Designing a nanobody against a MIP18 family-like protein

The target is a MIP18 family-like domain-containing protein from the Methanomada group.

Target sequence: MSEELALAVKDAVSVVNDPHMGVSIVDMGIVQSIAIEGSTAELVIKPTNPGCMSVTRIAAQAKAEALKVEGIDKVKIIIEGHVMADSLNEMLNRD

Starting nanobody, numbered sequentially: EVQLVESGGGLVQPGGSLTLSCAASGSTSNILTMAWYRQAPGKKRELVAEINFLGLTDYMDSVKGRFTISRDNAKNSVYLQMNSLRAEDTAVYYCAALAFIGRGGIEYHWGQGTLVTVSS

The predicted pose of the binder on its target:
């Protein structure tokens, strides 16, 4: 059940591309992990560059795509490895 | 609702400069990023430059060093300074805003576009 939902979330977020490479953020490994707890998906996003300036848009788009998945009511974003991770996580996870 | 109004487009010679402006109005408090996209005839719309709520910027490779995105928070406006313009920069330029709308949702807003023509 949660494994199937995690795969569905992974597929949904795979449409988000890195603007520099034009490649899916899933294929680049930027989406480090996807965890499901009930109807909440938790996405760990680690940019390849700790000063990555596109990460806000990438994370917001990934959250929006994950919320489209049937069975997902809430998405929590965890940005790791970015110099401004705390501010980004605060803004991206507003209810 | 967020409204975006672009201005500053026009005809310019190769090597010339233009400044595009985008003013945001309405429900602007939750804008996460503002960006410039462009679309040339027969091509897909592409991200040119973006700036987030913390002031971090990013650029497509072909415009790095020539274009600068900036913002004026007091005016809820973003600007694109375009220098060393080339014929391939000819396109309709669109301002875009990605806004958090609560309950985990986001919404993308678009301006009407402003035409930039680089021709001798």
């Amino acid at each position: 059940m949660s494994e199937e939902l995690a795969l569905a979330v992974k597929d949904a977020v795979s449409v988000v591309n890195d603007p520099h490479m034009g490649v899916s953020i899933v294929d680049m490994g930027i989406v480090q992990s996807i965890a499901i707890e009930g109807s909440t998906a938790e996405l760990v996003i680690k940019p390849t560059n700790p000063g990555c300036m596109s990460v806000t848009r990438i994370a917001a788009q990934a959250k929006a795509e994950a919320l489209k998945v049937e069975g997902i009511d809430k998405v929590k974003i965890i940005i790791e490895g970015h110099v401004m991770a705390d501010s980004l996580n605060e803004m991206l996870n507003r209810d | 609702e967020v409204q975006l109004v672009e201005s500053g487009g026009g005809l310019v010679q190769p090597g010339g400069s233009l400044t595009l402006s985008c003013a945001a109005s309405g429900s602007t408090s939750n804008i996460l990023t503002m960006a410039w996209y462009r679309q040339a005839p027969g091509k897909k719309r592409e991200l040119v430059a973006e700036i987030n709520f913390l002031g971090l910027t990013d650029y497509m490779d072909s415009v790095k060093g020539r274009f600068t995105i900036s913002r004026d928070n007091a005016k809820n406006s973003v600007y694109l300074q375009m220098n060393s313009l080339r014929a391939e920069d000819t396109a309709v330029y669109y301002c875009a805003a990605l806004a958090f709308i609560g309950r985990g949702g986001i919404e993308y807003h678009w301006g009407q576009g402003t035409l930039v023509t680089v021709s001798s």

Every effect below rests on a model's rating of a predicted interface, so structures and outcomes alike are computed, not measured.

1. What does L56Y, an aromatic swap in the binder's CDR2, do? It ranks about level with the starting design, which remains the incumbent, or best so far. Leucine rests against target M53, and tyrosine also reaches target M84, but binder L54 loses touch with target L88.

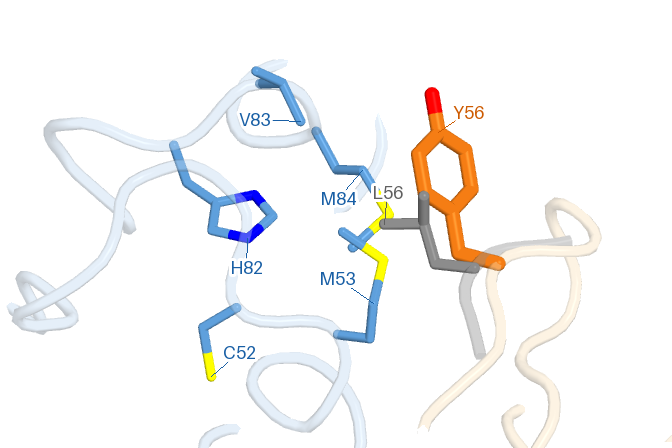
L56Y near target M53, H82 and M84, with the old side chain gray, the new one orange and target residues blue. In every panel, a dashed line is a polar contact in that particular model; a bond that most other predictions lack is treated as absent in the text.

2. How do N52R and F100H fare together? They rank worse than the incumbent. Binder N52 hydrogen-bonds to target T56, while F100 in CDR3 has no stable partner. The variant cannot be placed reliably. A long arginine may fit poorly beside T56, but neither mutation is tested alone.

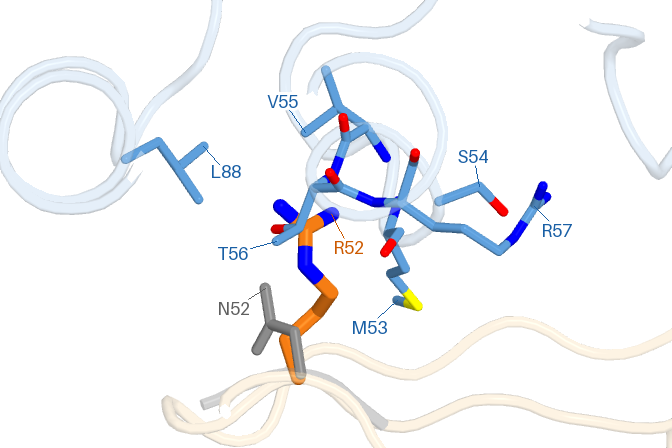
N52R laid onto the earlier design's pose, near target M53, T56 and R57.

3. What about F100S and R103A, which shrink two CDR3 side chains? The pair is predicted to be harmless, and the incumbent stays. Position 100 still lacks a steady contact, and position 103 trades a graze of target D95 for one of target L67. Neither large side chain seems to contribute much here.

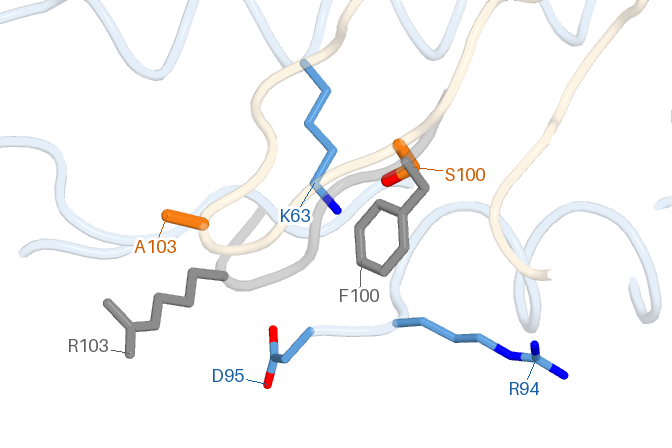
F100S and R103A with target K63, R94 and D95.

4. Does L32V, which removes one carbon in CDR1, matter? The variant is predicted to bind more weakly. Leucine lies against target M91, a natural hydrophobic pairing. The shorter valine may not reach as well, though its binding pose is too uncertain to confirm this.

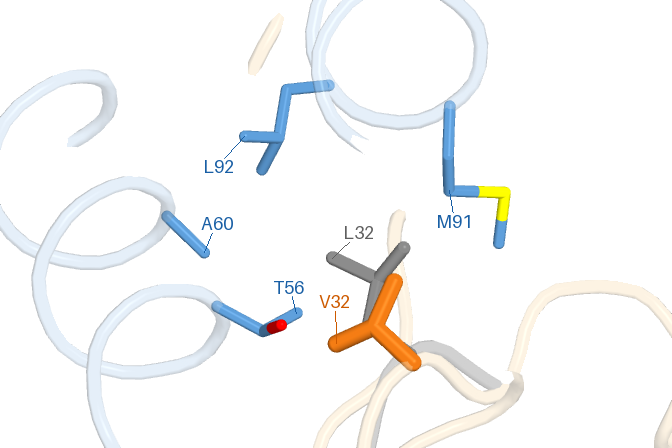
L32V with target T56, A60, M91 and L92.

5. What happens when N52D adds a negative charge? The design scores about the same and is not kept. Aspartate has nearly asparagine's shape and preserves both the hydrogen bond and the packing with target T56. Elsewhere, binder Y108 gains a hydrogen bond to target Q61.

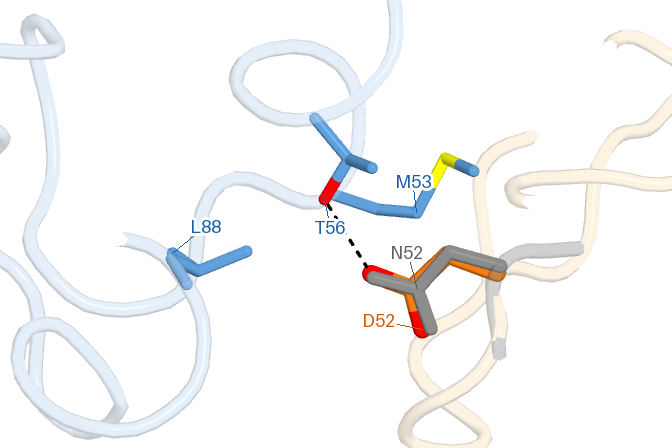
N52D with target M53, T56 and L88.

6. How does CDR2 respond to E50D and L56M? The variant ranks better and becomes the incumbent. The shorter D50 gives up a hydrogen bond to target S54 but keeps the salt bridge to target R57, which now also pairs with binder D58 and touches binder L47. Flexible M56 extends leucine's contact with target M53 to H82 and M84. Either mutation could account for the gain.

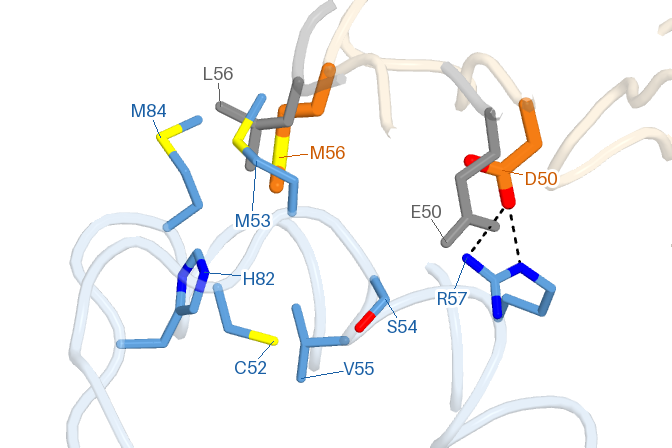
L56M and E50D with target M53, S54, R57, H82 and M84.

7. What does N52D do alongside F100L? This design scores far above the incumbent, and both mutations carry forward. D52 keeps the hydrogen bond to target T56. F100 by now touches target M91, L92 and R94, of which leucine retains only R94. Meanwhile, binder T33 gains contact with target T56 and R57, and binder F53 with target T56, so the loops may be seated better. N52D made little difference in step 5, but on another background, so the credit stays with the pair.

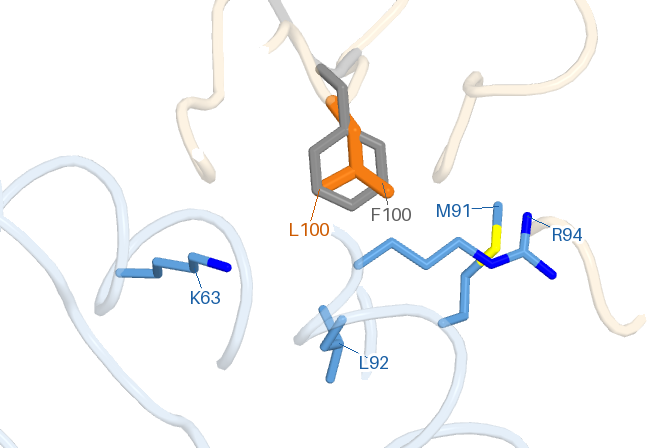
F100L with target K63, M91, L92 and R94.

8. Where do L32F and T57S leave the design? It ranks far worse. Binder L32 nestles against target M91 and L92, whereas binder T57 only brushes target M53. No dependable pose emerges for the variant. Crowding by the phenylalanine ring is plausible, but the serine cannot be ruled out.

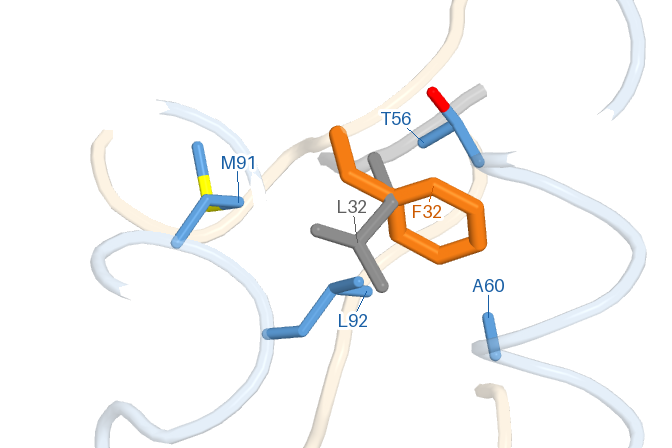
L32F with target T56, A60, M91 and L92.

9. And T57I on its own? It is predicted to be helpful and joins the incumbent. Like threonine, isoleucine hardly meets target M53, so direct contact does not explain the gain. Nearby, binder framework residue M60 settles against target P19 and H20, while binder D61 loses its hydrogen bond to H20. The effect may come through a small shift of this strand.

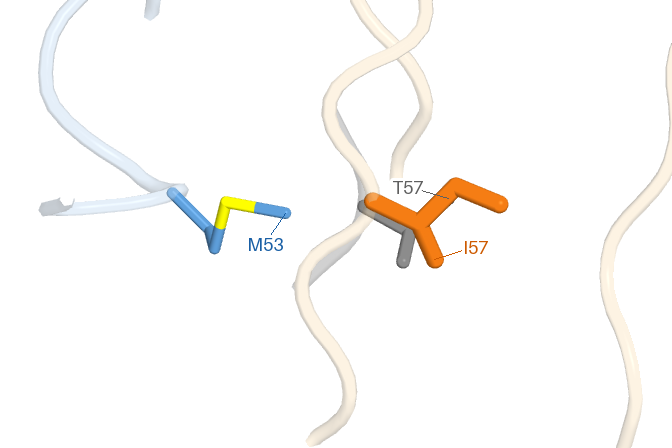
T57I beside target M53.

10. What if D50E and M56L restore two starting residues? The result is predicted to bind far more weakly. E50 still forms the salt bridge with target R57, but binder T33 and L47 lose contact with that arginine, perhaps because the longer acid displaces it. L56 keeps target M53 and lets go of H82. This agrees with step 6, again without separating the two positions.

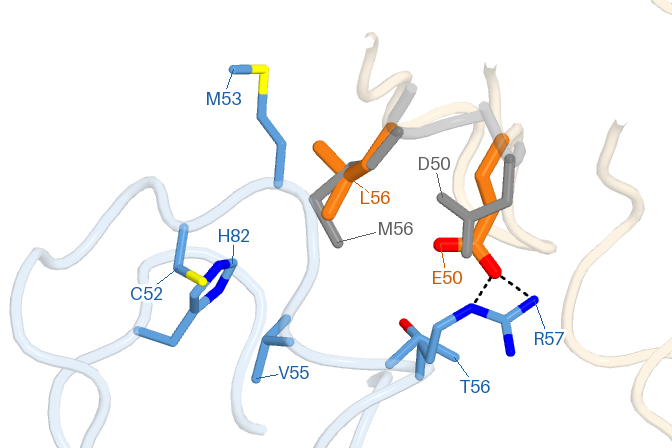
M56L and D50E with target M53, T56, R57 and H82.

11. What comes of pairing D50A with G104L? The variant scores far below the incumbent and has no trustworthy pose. Alanine cannot make D50's salt bridge to target R57. Binder G104 hydrogen-bonds to target K63 through its backbone, and leucine may resist a loop shape that glycine allows. Either change could be responsible.

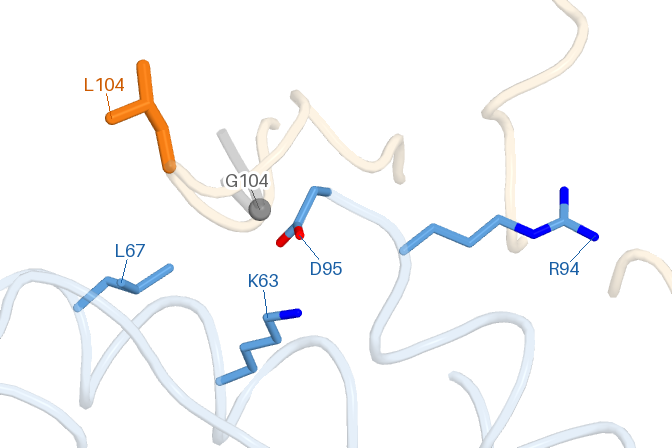
G104L laid onto the earlier design's pose, near target K63, L67, R94 and D95.

12. How do the larger side chains of L32F and F53W perform? They are predicted to be very harmful. In the incumbent, L32 touches target M91, and F53 lies against target T56, L88 and M91. The variant's placement is uncertain, but this shared patch may lack room for extra bulk, which would also fit step 8.

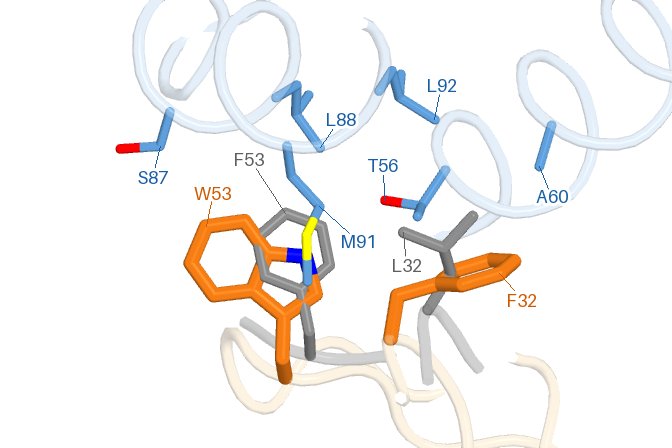
F53W and L32F with target T56, L88, M91 and L92.

13. What about aromatic rings elsewhere, with L54Y and I106F? The pair ranks far worse. Binder L54 sits against target M84, S87 and L88, and binder I106 against target A60, K63 and A64 on a helix. Aliphatic side chains may fit these surfaces more easily than rigid rings, though the new contacts cannot be modelled with confidence.

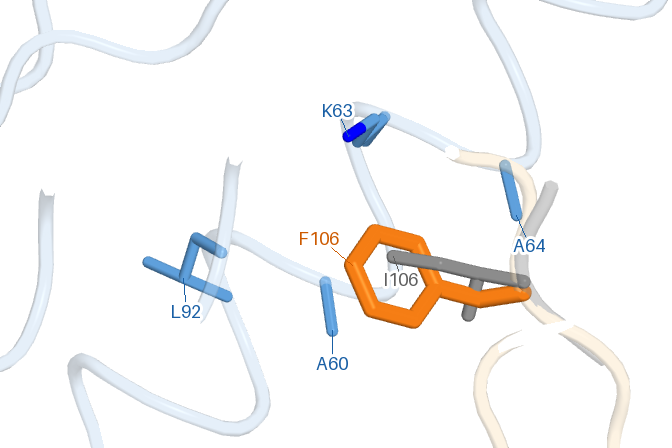
I106F with target A60, K63, A64 and L92.

14. What is the effect of trimming with I57A and L100V? The design is predicted to bind much more weakly. V100 keeps leucine's contact with target R94 but loses target M91. A57 still only skims target M53, yet binder M60 comes away from target P19 and H20. Lost packing at either site may outweigh a new hydrogen bond from binder N30 to target R94.

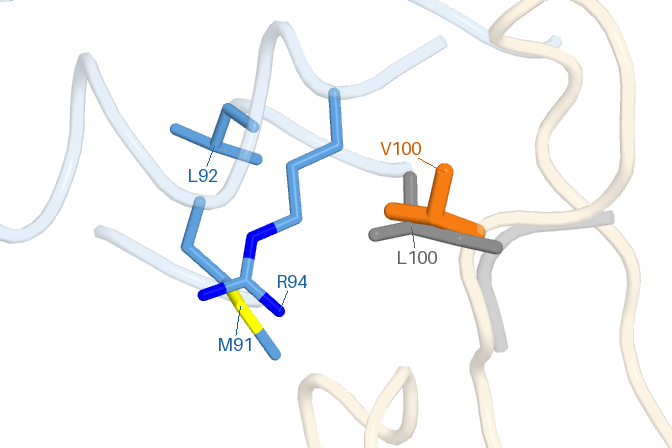
L100V with target M91, L92 and R94.

15. What does D50G do by itself? It scores below the incumbent. With no side chain, glycine loses both the salt bridge and the packing against target R57. Binder D58 also shifts its hydrogen bond from target H20 to S54. New contacts with target Q61 apparently do not compensate, which suggests the acid at position 50 matters.

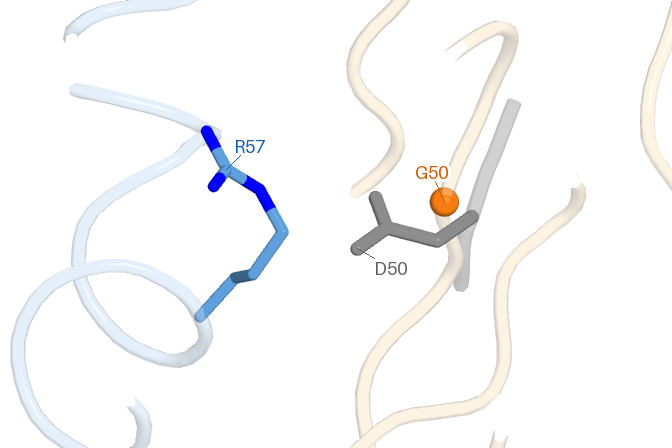
D50G beside target R57.

16. Does R103Y change anything? It ranks worse. Arginine and tyrosine both make only glancing contact with target D95, while binder M60 parts from target P19 and H20. Losing a charge attraction to D95 is possible, but alanine was tolerated here within the pair in step 3, so the local contacts leave this result unexplained.

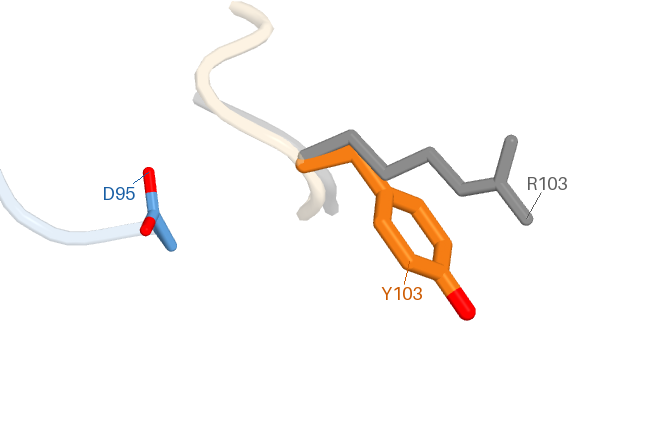
R103Y beside target D95.

The best design overall is the incumbent from step 9. It carries E50D, N52D, L56M, T57I and F100L, and ranks far better than the start, with a confidently predicted interface.

Final sequence: EVQLVESGGGLVQPGGSLTLSCAASGSTSNILTMAWYRQAPGKKRELVADIDFLGMIDYMDSVKGRFTISRDNAKNSVYLQMNSLRAEDTAVYYCAALALIGRGGIEYHWGQGTLVTVSS

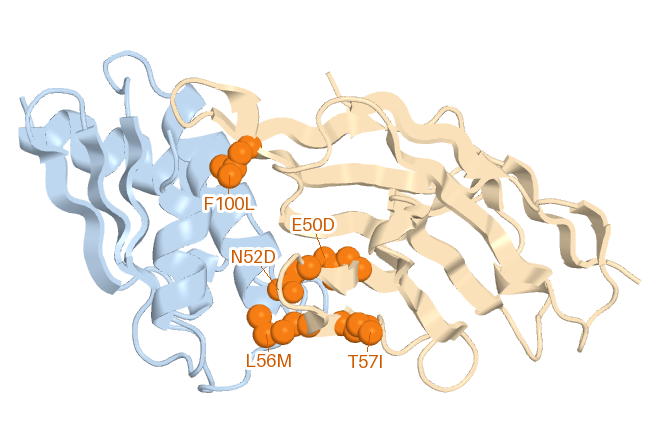
The whole final complex, with the target pale blue, the binder pale orange and the side chains that differ from the start as orange spheres.

What does this target want from a binder? The predictions favor short acidic side chains around target T56 and R57. Binder D50 and D58 form salt bridges with the arginine, and D52 hydrogen-bonds to the threonine, as asparagine also can.

Around this polar center, they favor hydrophobic side chains of closely matched size. Binder L32, F53, L54 and L100 cover the target stretch from M84 to R94, while binder M56 meets target M53 and H82. Binder L98 and I106 lie along the target helix between R57 and A64, supported by hydrogen bonds from binder G104 and Y108. Isoleucine is preferred at binder position 57, possibly because it helps binder M60 reach target P19 and H20.

The predictions argue against removing the acid at binder position 50, shortening L32 or placing tyrosine at 103. On the evidence of paired mutations only, they also discourage arginine at 52, bulkier aromatics at 32, 53, 54 and 106, and trimming I57 and L100 together.